User: The target is a DUF5666 domain-containing protein from Verrucomicrobiales.

Target sequence: MKTTITLSAILAALAFSACKESATTATSEQAIAPDPVLERFFTDEPIADARQITAVRATVKPGDGITLTGLVMGRTKVFVDGRASFVLGDRTTLTPCSDMGEDDHCPTPWDACCDSKEDLLNGIASIQIVGEDGRVLSGNIKGTKGLKELSKVTVTGTVAEQSTADSLIVNATKIHVGEP

Starting minibinder: QSVNLRVEKDGKDGFMPLYVNEDGSAGFDFSKYTGVKEKKYTKEEYKKMSDEDIVKEMKKLAEEAGYTVDDADLEYMEQQLENSGFSPLSYKKR

Structure prediction before any mutation:
Amino acid sequence: MKTTITLSAILAALAFSACKESATTATSEQAIAPDPVLERFFTDEPIADARQITAVRATVKPGDGITLTGLVMGRTKVFVDGRASFVLGDRTTLTPCSDMGEDDHCPTPWDACCDSKEDLLNGIASIQIVGEDGRVLSGNIKGTKGLKELSKVTVTGTVAEQSTADSLIVNATKIHVGEP
Amino acid sequence: QSVNLRVEKDGKDGFMPLYVNEDGSAGFDFSKYTGVKEKKYTKEEYKKMSDEDIVKEMKKLAEEAGYTVDDADLEYMEQQLENSGFSPLSYKKR
Repeated sequence: MKTTITLSAILAALAFSACKESATTATSEQAIAPDPVLERFFTDEPIADARQITAVRATVKPGDGITLTGLVMGRTKVFVDGRASFVLGDRTTLTPCSDMGEDDHCPTPWDACCDSKEDLLNGIASIQIVGEDGRVLSGNIKGTKGLKELSKVTVTGTVAEQSTADSLIVNATKIHVGEP
Repeated sequence: QSVNLRVEKDGKDGFMPLYVNEDGSAGFDFSKYTGVKEKKYTKEEYKKMSDEDIVKEMKKLAEEAGYTVDDADLEYMEQQLENSGFSPLSYKKR
């Protein structure tokens, strides 16, 4: 009369895929207005005699005057909220995701995600505007004269004292934003 | 070679360097900063960290020694890490 009941352990694999993926960053954060004081560092006239970042990198030293051209690109964070700083990339050696067709898994258009670490290191420069105290100026530089991610930019400035062979930093005195 | 966090104490600026060795180990070089604890990471520890983890640790150690760190300088440090060969996450891209 009594049949032995086989207890099967129910292994309910809770296949909750990781839910840690953030929702897409909304663009609904209102654009933080650029600080008008930063406009004096921008020119509407094209800057002549620009060099590529990779062409000068091995020879520049702190205190040198340089003129560089490239795109606003690098990794994901190419601007800093509250600092007059952005990243310039050498488009002759680096390829932003926006230029890589639909097969790339890089969600950020200005990211050089498929370039090697060495190429990225050699191909970017940090551009900043400093005050008389040597600190990066407060204020948002993004939006000044249309400056944004992937903008074509030419910068004249001085190689910063803290610049190294592996971290080129330029204190800008004149910036030109090219037409889209 | 290093990426630096700007810090301030008593109206004077300091720079706290992060270094990454050729073997992938890393650390904070505080030899110039009295009262700041040394921190070192093996390669295995470092490659598991985010840029945010790194700057949080640097801020914590600086503040424990009485330095202040501006939030914008933390974000600037994160930008520098991400756009350099010093980031542990640089080895995870394609």

Expert: Every structure and binding outcome here comes from computation, not experiment.

User: What does F15Y+E82D do to the binder? Strand residue F15 has no steady contact, while helix residue E82 packs on the target's R75–K77 loop and hydrogen-bonds to T76 and K77.

Expert: Predicted binding is about the same, so the starting design stays. Y15 grazes target Q162, and the shorter D82 keeps the hydrogen bonds but loses the packing.

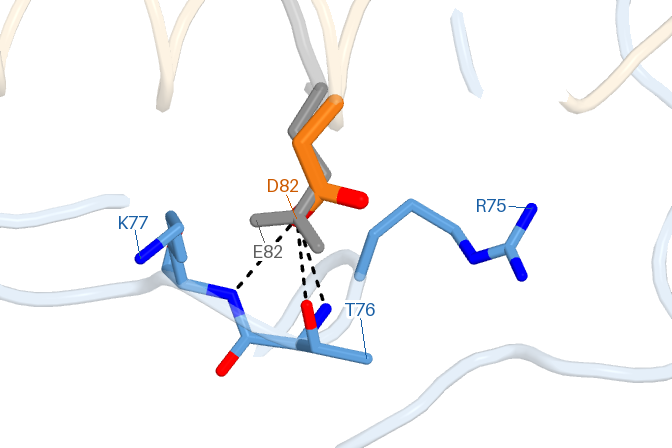
E82D beside target R75, T76 and K77, with the old side chain gray, the new one orange and the target blue. These views use one predicted model apiece and draw its polar contacts as dashes; the description keeps to bonds found in a majority of the models.

User: And F15Y+Y76F? Helix residue Y76 rests on target V80 and S85 and hydrogen-bonds to Q128.

Expert: Computed binding goes up, making this the best design so far. Y15 packs on target Q162, and F76 on R83, S126 and I169. Losing the hydroxyl may let the ring settle against nonpolar I169, though either change could contribute.

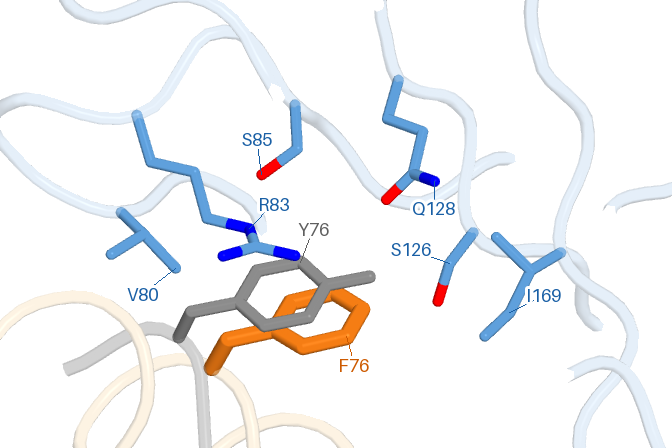
Y76F with target V80, R83, S85, S126, Q128 and I169.

User: What about adding E82D now? E82 packs on target R75 and T76 and hydrogen-bonds to T76 and K77.

Expert: The modelled interaction gets stronger, and E82D is kept. D82 retains the bonds and packs on target K77. The pose shifts, letting binder R6 bond to the backbone of target D133 and G134. The shorter acid's benefit seems to depend on F76, which the first variant lacks.

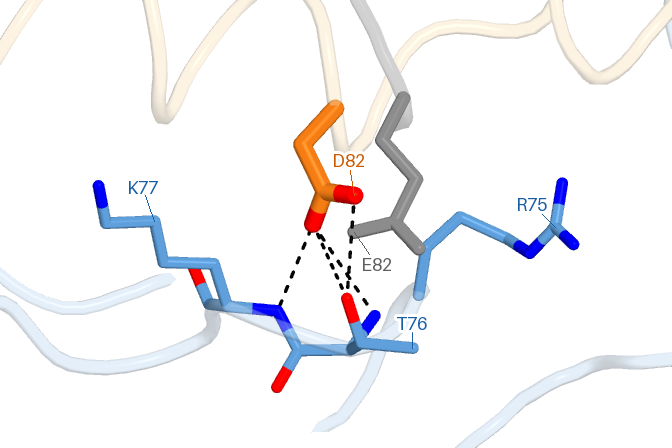
E82D against target R75, T76 and K77.

User: How does D13I+N83Q fare? Strand residue D13 grazes target R135. Helix residue N83 packs on V87 and hydrogen-bonds to the R75 and K77 backbone.

Expert: Computed binding holds level, and neither change is kept. I13 meets target G134, and Q83 packs on R75, V87 and I124. The added packing may be offset by the backbone hydrogen bonds that binder positions 6 and 83 lose.

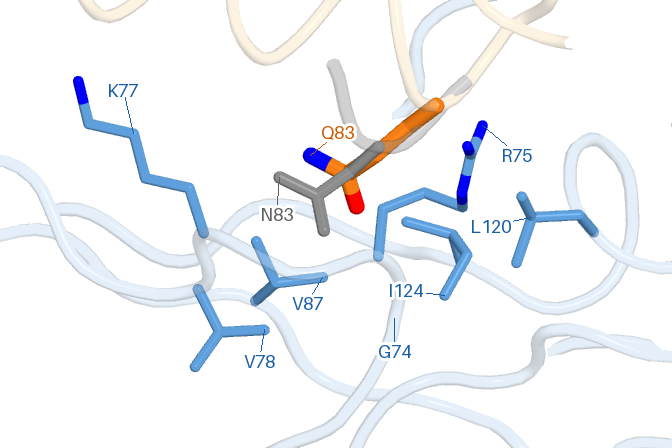
N83Q among target G74, R75, K77, V78, V87, L120 and I124.

User: What happens with A72I+F76H? In the helix, A72 touches target R83, and F76 lies on S85, S126, Q128 and I169.

Expert: This variant underperforms badly in silico and is dropped. It has no reliable pose from which to read contacts. A bulkier residue at 72 or a more polar ring at 76 could be responsible.

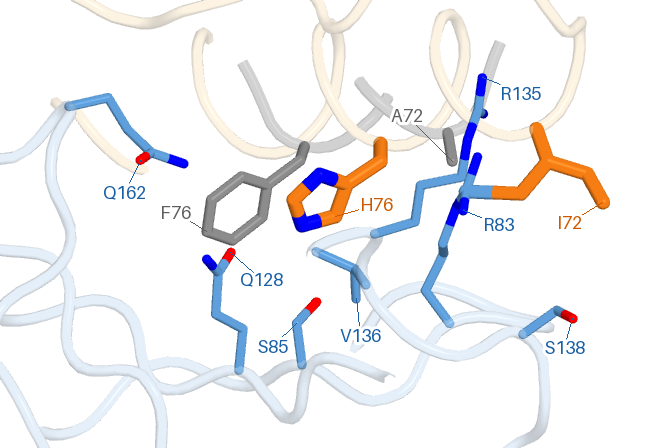
F76H and A72I with target R83, S85, Q128, R135, V136, S138 and Q162.

User: And F76H+Y91R? F76 has those same contacts, and loop residue Y91 brushes target K117.

Expert: Predicted binding is much weaker, so both are discarded. H76 packs only on target V80, R91 still just brushes K117, and the binder's first strand loses hydrogen bonds to Q162, T164 and D166. Histidine, shared with the previous variant, probably suits this pocket poorly, though it is never tested alone.

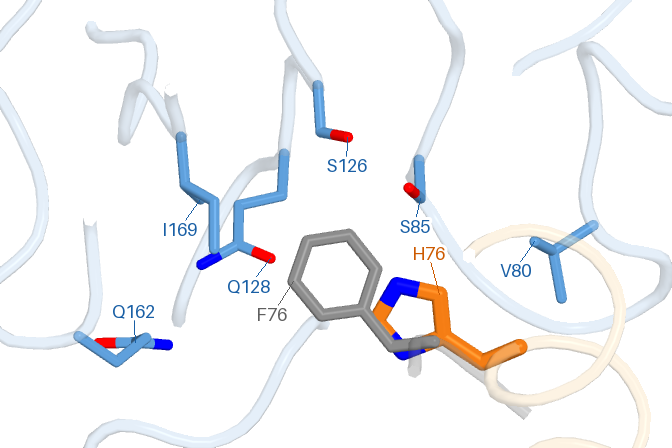
F76H near target V80, S85, S126, Q128, Q162 and I169.

User: What about Q80H+Y91M? Helix residue Q80 hydrogen-bonds to target S167 and packs on I169, while Y91 lightly touches K117.

Expert: Computed binding goes down sharply, and the pair is set aside. The pose is too uncertain to interpret. A rigid ring may not reproduce glutamine's bond, but losing Y91 could also matter.

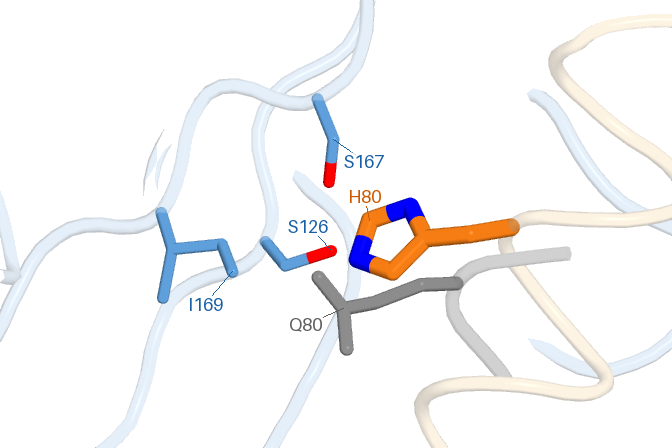
Q80H with target S126, S167 and I169.

User: What does N83Q do alone? N83 touches target V87 and bonds to the R75 and K77 backbone.

Expert: The modelled interaction is essentially unchanged, so N83 stays. Q83 again gives up those bonds for wider packing on target R75, V87 and I124, apparently an even trade.

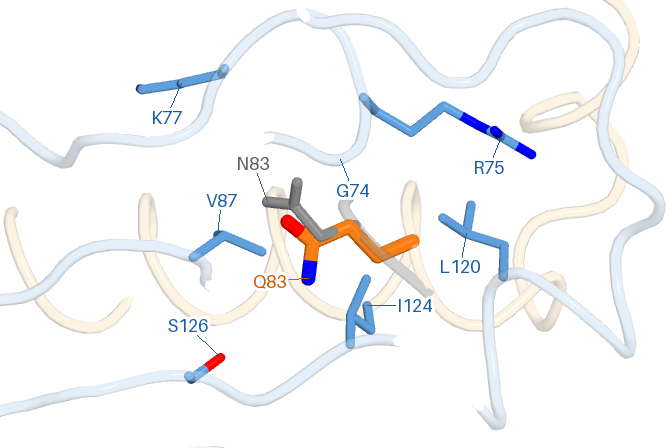
N83Q beside target G74, R75, K77, V87, L120, I124 and S126.

User: And R6Q+D13I+N83Q+S84T? Strand residue R6 bonds to the target's D133 and G134 backbone and packs on G134 and R135. D13 grazes R135, N83 is as before, and helix residue S84 skims R75 and L120.

Expert: This variant outperforms the best design so far in silico, and all four changes carry forward. In a shifted pose, Q83 packs on target G74, R75, V87 and I124 while keeping both backbone bonds. I13 packs on R135, Q6 grazes Q162 and T84 grazes D166. Removing a positive charge beside target R135 may help, but no single change can be credited.

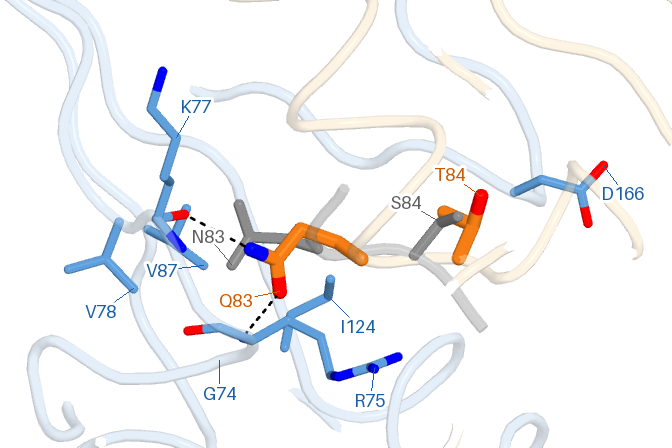
N83Q and S84T with target G74, R75, K77, V78, V87, I124 and D166.

User: How does F76Y compare? F76 now packs on target V80, R83, S126 and I169.

Expert: The modelled interaction gets far weaker, so F76 stays. Y76 touches only target V80 and S85, and binder S2 loses its backbone bonds to T164 and D166. The hydroxyl is the only chemical difference, which suggests the pocket prefers a wholly nonpolar ring.

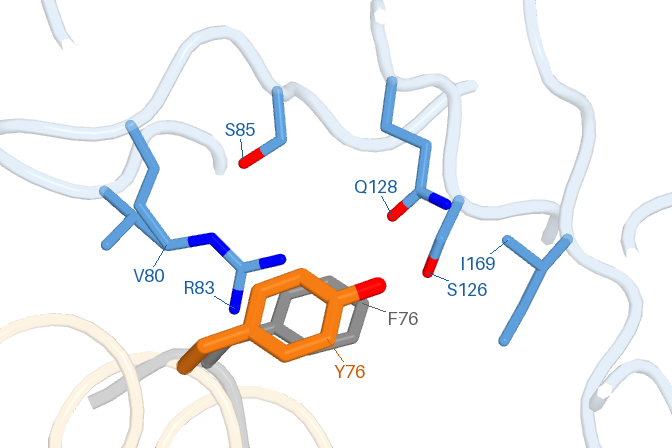
F76Y among target V80, R83, S85, S126, Q128 and I169.

User: What about E8P? E8, in the first strand, forms a salt bridge with target R135.

Expert: Predicted binding is far weaker, and E8 is retained. P8 merely packs on R135, and binder F76 loses touch with target S126 and I169. Proline removes the charge and a backbone hydrogen-bond donor, so it may also distort the strand.

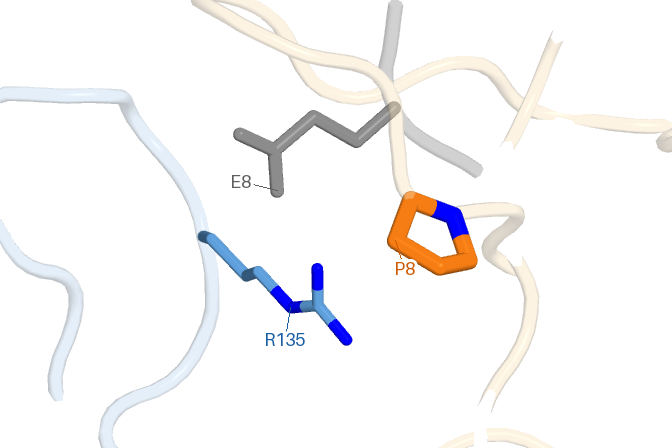
E8P beside target R135, with the old binder laid onto the new pose.

User: And Q83N? Q83 packs on target G74, R75, V87 and I124 and bonds to the R75 and K77 backbone.

Expert: Computed binding hardly moves, and Q83 remains. N83 keeps the R75 bond and most of the packing, so either amide seems to serve.

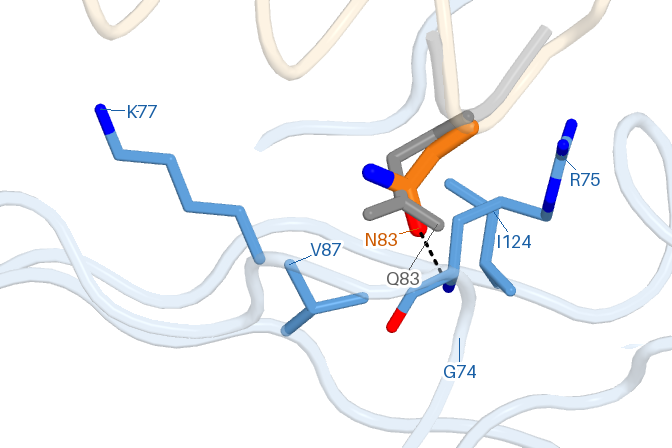
Q83N with target G74, R75, K77, V87 and I124.

User: What does L61Y+D73E do? L61, in the preceding helix, has no steady target contact, and D73 forms a salt bridge with target R83.

Expert: Predicted binding is stronger, and both changes are kept. Y61 also makes no steady contact, and E73 preserves the bridge. Binder Q79 gains packing on target V80, while Y91 packs on S116 and bonds to the K117 backbone. Glutamate's longer reach might let the helix settle, but the contacts don't reveal which change matters.

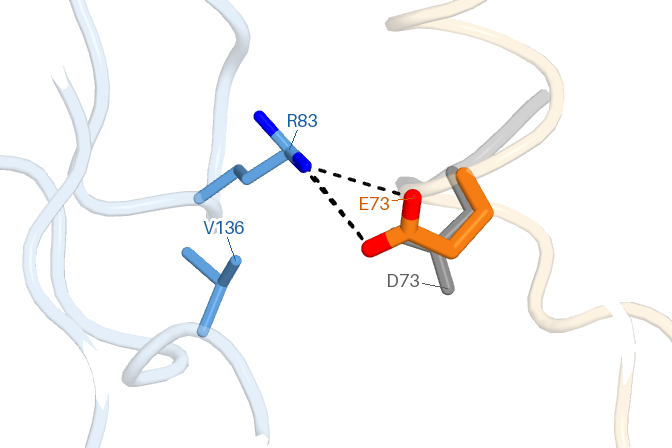
D73E near target R83 and V136.

User: What about K92E? Loop residue K92 has no lasting contact with the target.

Expert: It performs about equally in silico and is not adopted. E92 makes no steady contact either, so its charge probably matters little, although neighboring Y91 loses its new contacts.

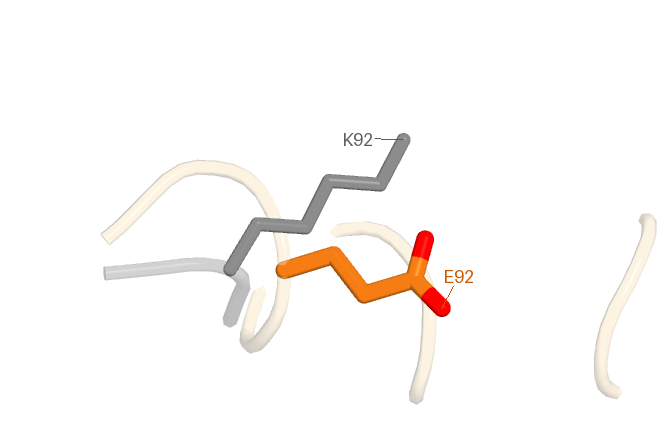
K92E, with no target residue close enough to draw.

User: And V3L+K92E? Strand residue V3 packs on target S167, and K92 again has no partner.

Expert: Predicted binding stays similar, so neither is kept. L3 only skims target T164, D166 and S167, and E92 remains unengaged. The larger side chain appears to add nothing.

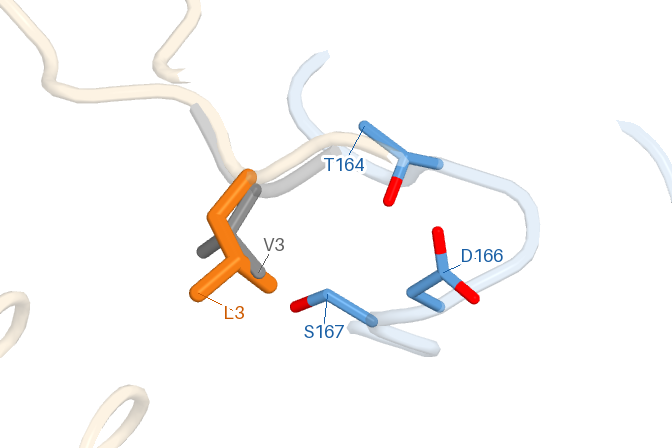
V3L beside target T164, D166 and S167.

User: Which design is best overall, and what does this target want?

Expert: The best carries R6Q+D13I+F15Y+L61Y+D73E+Y76F+E82D+N83Q+S84T. Its predicted binding is far stronger than the starting design's, and its modelled interface is confident.

Its sequence: QSVNLQVEKDGKIGYMPLYVNEDGSAGFDFSKYTGVKEKKYTKEEYKKMSDEDIVKEMKKYAEEAGYTVDDAELEFMEQQLDQTGFSPLSYKKR

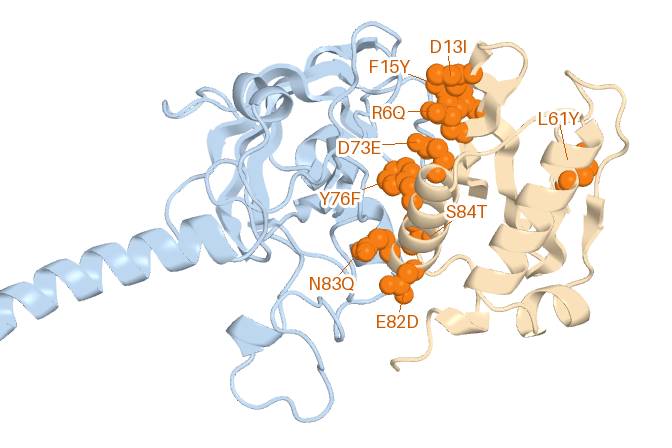
The final complex, with the target pale blue, the binder pale orange and side chains that differ from the start as orange spheres.

The predictions favor a helix anchored by phenylalanine at 76, against target V80, R83, S126 and I169. Around it they favor an acid at 73 for target R83, glutamines at 79 and 80 for the K77 backbone and S167, aspartate at 82 by the R75 loop, and either amide at 83 over V87 and I124.

They also favor a first strand that hydrogen-bonds to target Q162, T164 and D166, with glutamate at 8 facing R135. Binder Y15 packs on target E161 and Q162, and Y91 meets D115–K117, though neither is tested alone. Position 92 appears tolerant.

The predictions argue most clearly against tyrosine at 76 and proline at 8. Histidine at 76 or 80, isoleucine at 72 and replacing Y91 are also suspect, but only on evidence from paired changes.